# A helical minibinder against a rodent lipocalin

A phenylalanine stands among the glutamates and lysines of one target helix, offering an oily surface beside a neighbouring sheet. The target is a lipocalin/cytosolic fatty-acid binding domain-containing protein from Cricetidae, and the binder has 88 residues. No design here has been made or tested; structures and binding effects alike are predictions.

Target: TMVKFLLLALAFGLAHADDYAELQGKWETIAIAANNVDKIEKEGPMRLYVREIDCNDDCSEMGVTFYVNANNQCSKTKVIGYRQADGTYRTQFEGDNTFKPVHATPENIVFVTDNVDRDGRKTKLIYVVGKGQPLTSEQHEKLVEFAHEKNIPEENIHNVLATDTCPK

Starting binder: QRRERERERRERQRQEFRRAMASFRRRRAELQRQLDEAEAELARTGSAEAARRVRELEALLEALDEDQRHYILLAWDEDDLNNNNNNQ

In silico complex, binder last:
């Protein structure tokens, strides 16, 4: 921040491990939005209750640990996302996924995910993870506008934190 | 007194955000109207000028969408900071 005249050159300094450190740690899913809303309804295959994100040294491999709740049973899973040249991460879970953290602060991370399931059906999702508190009305308003820009209507945004009964 | 000033600041921020979103919507609607006109002209004439205008307007719409996304995410940063400071 002290070398404003070299922002392009010092942007490489801000692209250091600090961005990856902000992604790592304990996280809980707060809200999910999807254009195919059945994927995120109760017991839906993409209704993921996130618990932890970790990276290798340069975050070329991002581990995401989460529960899926089906038949009143929580199943713990970890997937590894492999970073692609365009900055998205790719993983296999309920089909093929690419995802990217588009917003990261100590309070929240927002992921945009594109899923293609085994039948070839494509779903765009937005995952908001946080520190165990629901979004404020202001944060929710931003999520609504962000989803609209991606052609996801407000009624397809689900607050899932209140239904997270899986182990913390 | 302090709580009253904070509520007023948050209300101003909400109003500012909503005004910005309304502005983006108006600007998008105008560019879309111009694009519709240019596409109709291209369909009617096939001219190189109409085709260039279409591409220009498509680029302007893409830039507007990027500006809106950037604005939303910066506003979300501010909300995150406010929530962290007023955690209850």

The phenylalanine is target F146. Binder helix 1 runs along target E138, E141 and E145, while helix 2 covers F146 and reaches the sheet around H103. Each step mutates the parent, the best binder so far.

## The charged helix face

Q: Does R14K/L73G improve predicted binding?

A: No, it is predicted to be far worse. In the parent, helix 1's R14 forms a salt bridge with target E138, and helix 2's L73 rests on target F146. The variant has no reliable placement, so neither mutation can be singled out.

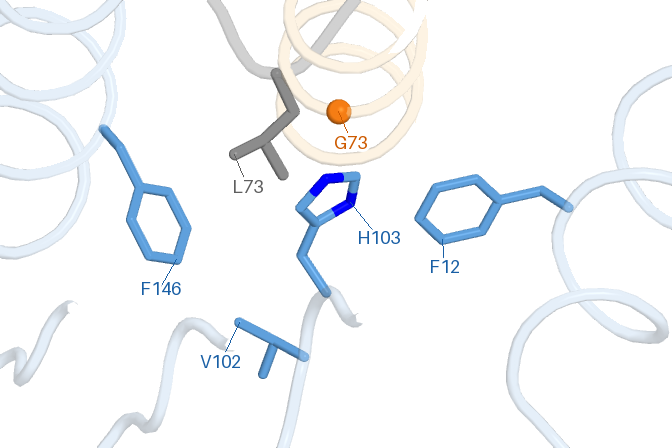
L73G near target F12, V102, H103 and F146, with the old side chain gray, the new orange and target residues blue. Dashes in these pictures mark polar contacts in a single prediction; some don't hold up in repeat predictions, and the text doesn't count them.

Q: What would you expect from Q68T?

A: Stronger predicted binding. On helix 2, Q68 only grazes target E145, whereas threonine sits against target E149. The compact side chain may fit better, although binder R69 loses its salt bridge to E149. Q68T is carried forward.

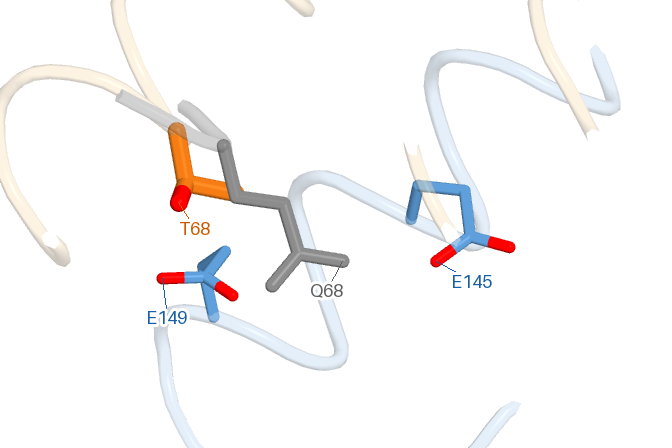
Q68T beside target E145 and E149.

Q: What happens to binding with R10K/F17I?

A: Predicted binding drops sharply, and the binder docks differently. Helix 1's F17 lies across target E141, K142 and E145; isoleucine merely brushes target T105. Position 10 loses its faint touch on target E138. A broad ring may cover those long side chains better, but F17I is not tested alone.

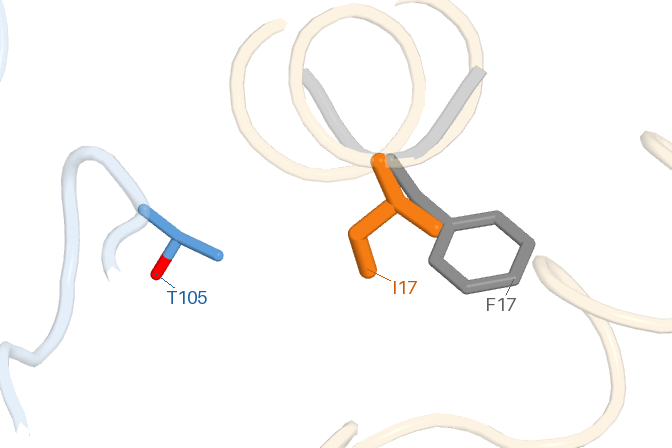
F17I near target T105, with the old binder laid onto the new pose.

## Helix 2 and the sheet's edge

Q: Does D80F/N83H gain or lose affinity?

A: It loses a great deal in the model. Binder D80 hydrogen-bonds to target H103, T105 and Q139, and N83 to target E107. Neither replacement keeps a steady contact. Phenylalanine cannot supply aspartate's hydrogen bonds, which plausibly contributes.

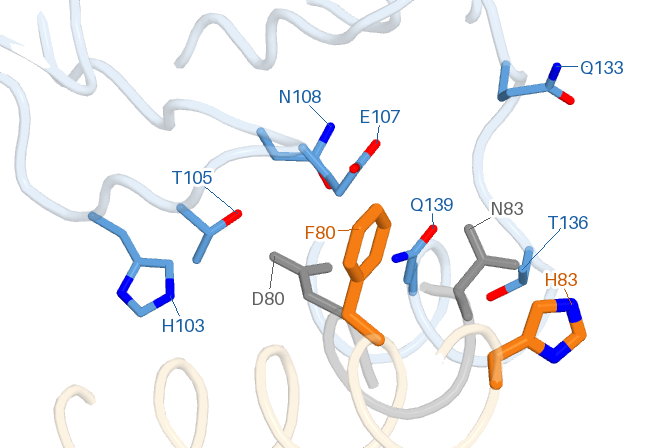
D80F/N83H near target H103, T105, E107 and Q139.

Q: Does H70F favour or disfavour binding?

A: It disfavours predicted binding. Binder H70 has no lasting contact, while phenylalanine meets target L7 and L8, outside the main site. That added contact does not explain the decline.

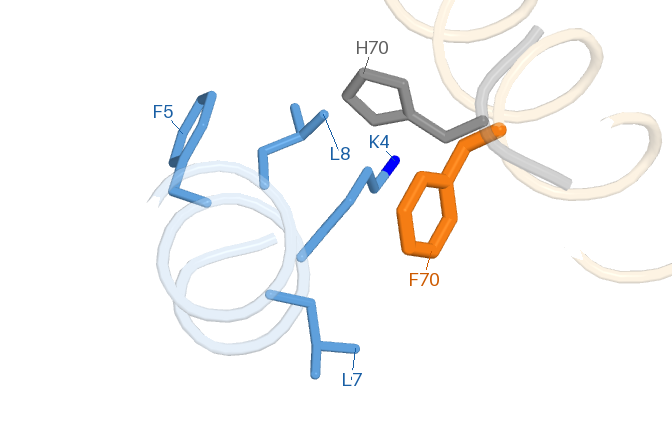
H70F beside target K4, F5, L7 and L8.

Q: Is D65H/L73M a weaker or stronger partner?

A: Weaker, by prediction. Histidine replaces a like-charge encounter with target E149 with a hydrogen bond, and methionine keeps target F146 while trading V102 for H103. Farther along, binder D80 loses its bond to target H103, and N83 loses target E107. Those losses may outweigh the gains.

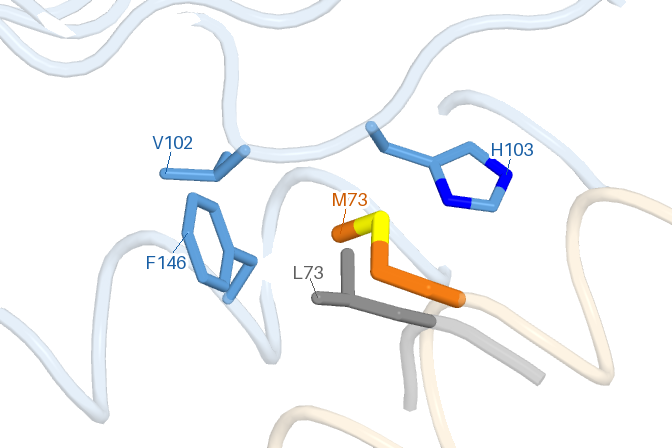
L73M against target V102, H103 and F146.

Q: Does D65G/N84R improve predicted binding?

A: Yes, predicted binding goes up. Glycine removes a negative charge near target E149, and binder R69 regains its salt bridge there. Where N84 only skims target E107, arginine lies against P106 and E107, with a backbone hydrogen bond to the latter. Both changes seem suited to acidic surroundings, and both are carried forward.

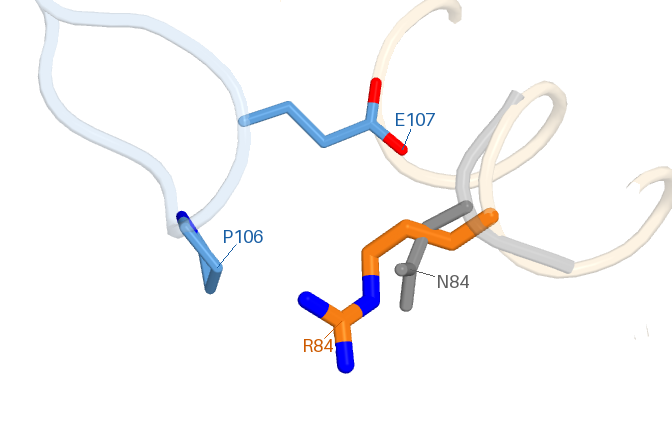
N84R beside target P106 and E107.

Q: What would you expect from N83K?

A: Roughly unchanged predicted binding. Asparagine's bond to target E107 gives way to a lysine bond to the backbone of target P134 and contact with T136. One polar anchor apparently substitutes for another. The parent stays.

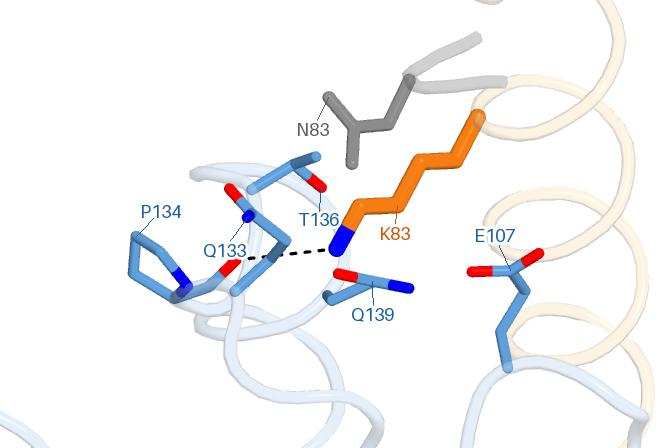
N83K among target E107, Q133, P134, T136 and Q139.

## The centre of the interface

Q: What happens to binding with M21K/I72V?

A: Predicted binding falls steeply, with no dependable pose. In the parent, helix 1's M21 touches target E145, and helix 2's I72 nestles among target K142, E145 and F146. Adding charge and trimming bulk may spoil this shared packing.

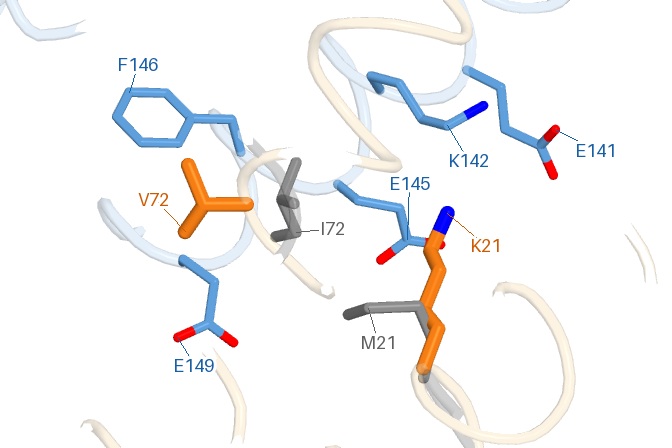
M21K/I72V laid onto the earlier pose, near target E141, K142, E145, F146 and E149.

Q: Does F17Y/I72H gain or lose affinity?

A: It loses heavily in the model and docks differently. Binder F17 and I72 both cover target K142 and E145; neither replacement holds a contact. Each adds polarity, suggesting that this patch prefers nonpolar cover despite its charged tips.

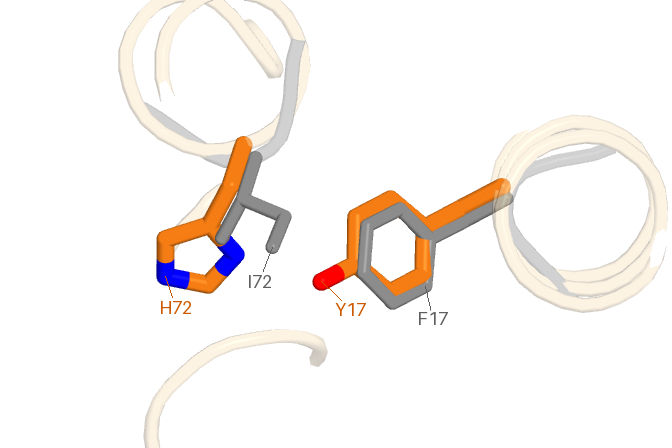
F17Y/I72H, with the old binder laid onto the new pose and no target residue close enough to draw.

Q: Does I72V/D80K favour or disfavour binding?

A: It strongly disfavours predicted binding. Valine keeps target K142 but gives up E145 and F146. Lysine loses D80's hydrogen bonds to target H103, T105 and Q139, making no steady contact despite the nearby acidic E107. Either loss could matter.

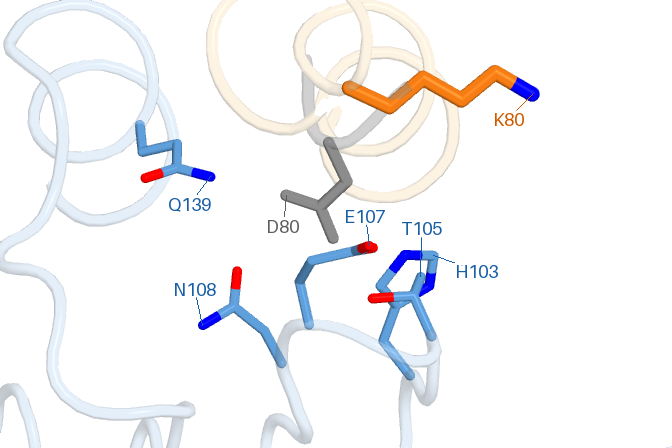
D80K near target H103, T105, E107, N108 and Q139.

Q: Is L73K/A75F a weaker or stronger partner?

A: Much weaker, by prediction, and without a trustworthy pose. Binder L73 touches target V102 and F146, and A75 sits against target K142. A charge on the oily patch or a ring crowding K142 could be responsible.

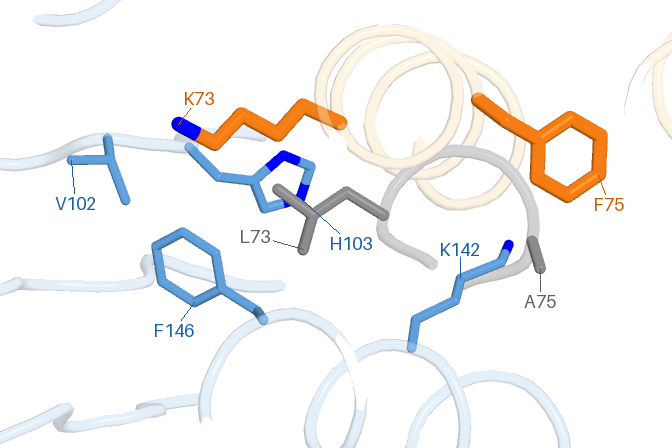
L73K/A75F near target V102, H103, K142 and F146.

## Contacts around the centre

Q: Does R14Q improve predicted binding?

A: No, predicted binding stays about the same. Glutamine on helix 1 gives up the salt bridge to target E138, but still leans on it and hydrogen-bonds to target K142. The charge appears dispensable here. The parent stays.

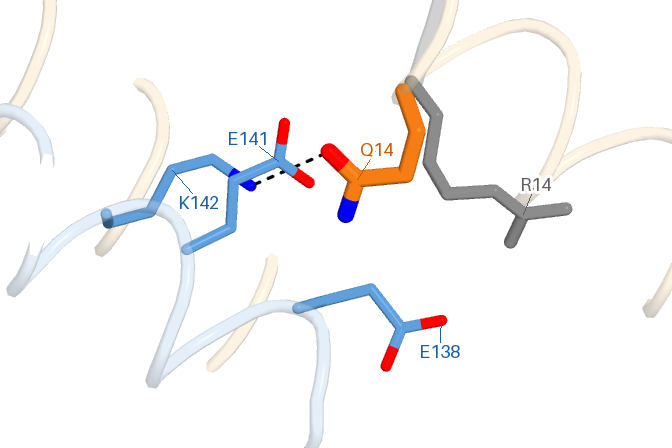
R14Q beside target E138, E141 and K142.

Q: What would you expect from L73G/R84E?

A: Little predicted change, so the parent stays. Glycine gives up target V102 and F146 but gains a backbone hydrogen bond with H103, while binder R69 reaches V102. Glutamate loses R84's hold on target P106 and E107. Rearrangement may compensate; L73G evidently need not bring the collapse seen with R14K on the starting binder.

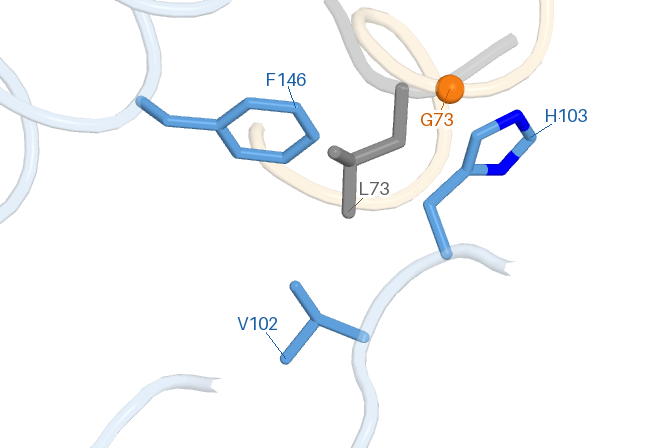
L73G near target V102, H103 and F146.

Q: What happens to binding with W76S/N83T?

A: Predicted binding plunges, and no convincing pose remains. Binder W76 fills a pocket between sheet and helix, lined by target H103, V110, V128, Q139, K142 and L143; N83 bonds to target E107. Serine is too small to fill that pocket, a likely cause, though it is not tested alone.

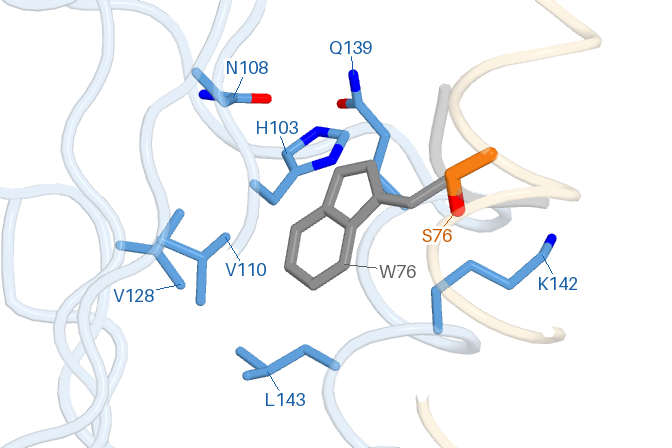
W76S laid onto the earlier pose, among target H103, V110, V128, K142 and L143.

Q: Does R69W/A75V gain or lose affinity?

A: It loses affinity in the model. Tryptophan keeps target F146 and E149 but loses contact with K150 and the E149 salt bridge. Valine stays on target K142 and adds a backbone hydrogen bond, while binder D80 loses its bond to target H103. The lost polar links may outweigh the added bulk.

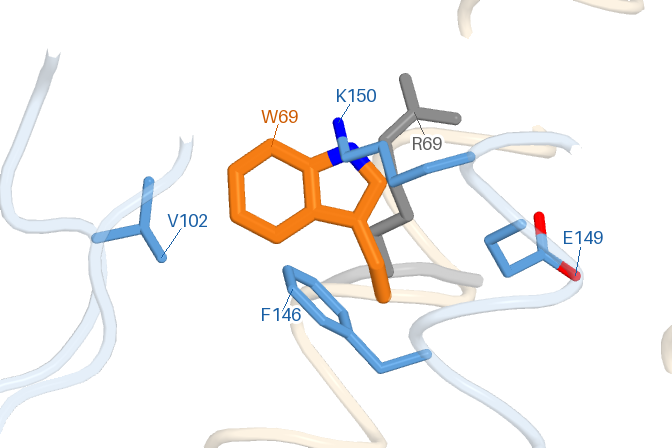
R69W near target V102, F146, E149 and K150.

Q: Does D77R/N83Q favour or disfavour binding?

A: It favours predicted binding. D77 bonds to target H103; arginine instead lies along H103 and T105 and bonds to the backbone of A104. Glutamine trades target E107 for hydrogen bonds to Q133 and Q139 and contact with T136. Binder W76 and D79 also gain hydrogen bonds. Longer reach may help at both positions, and the pair is kept.

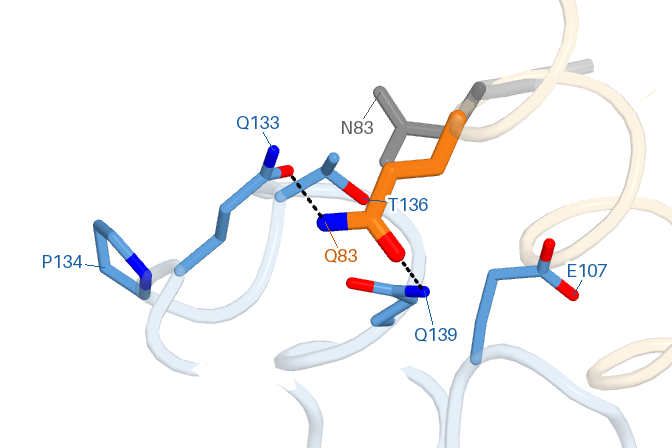
N83Q among target E107, Q133, P134, T136 and Q139.

## What the target wants

The best design carries D65G/Q68T/D77R/N83Q/N84R. It is predicted to bind far better than the start, with a confidently modelled interface.

Best binder: QRRERERERRERQRQEFRRAMASFRRRRAELQRQLDEAEAELARTGSAEAARRVRELEALLEALGEDTRHYILLAWREDDLNQRNNNQ

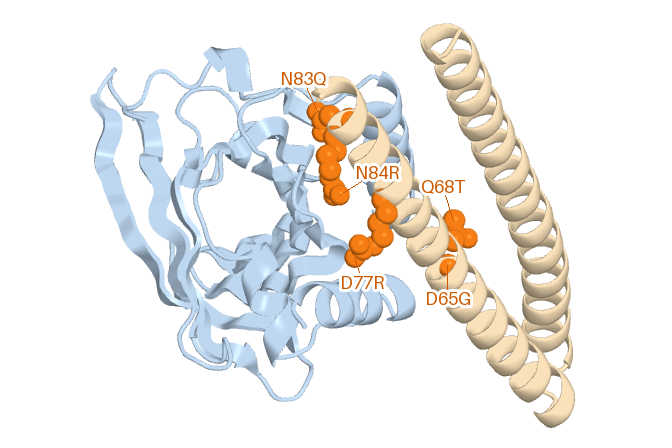
The final complex, target pale blue and binder pale orange, with side chains that differ from the start as orange spheres.

The predictions favour a nonpolar centre: binder W76 in the pocket by target V110, V128 and L143, with F17 and I72 covering target K142 and E145. Beside it, D80 offers a short hydrogen-bond acceptor to target H103, T105 and Q139. Every variant altering one of these four fares far worse, although each carries a second mutation.

Around that centre, the models favour threonine at binder position 68, arginine at 69 facing target E149, and no acid at 65. Long polar side chains at 77, 83 and 84 suit the sheet's edge and loops. Positions 14, 73, 83 and 84 tolerate some substitutions.

The predictions argue against shrinking the central side chains or making them polar, replacing D80 with a ring or a positive charge, and adding an aromatic contact outside the site at position 70.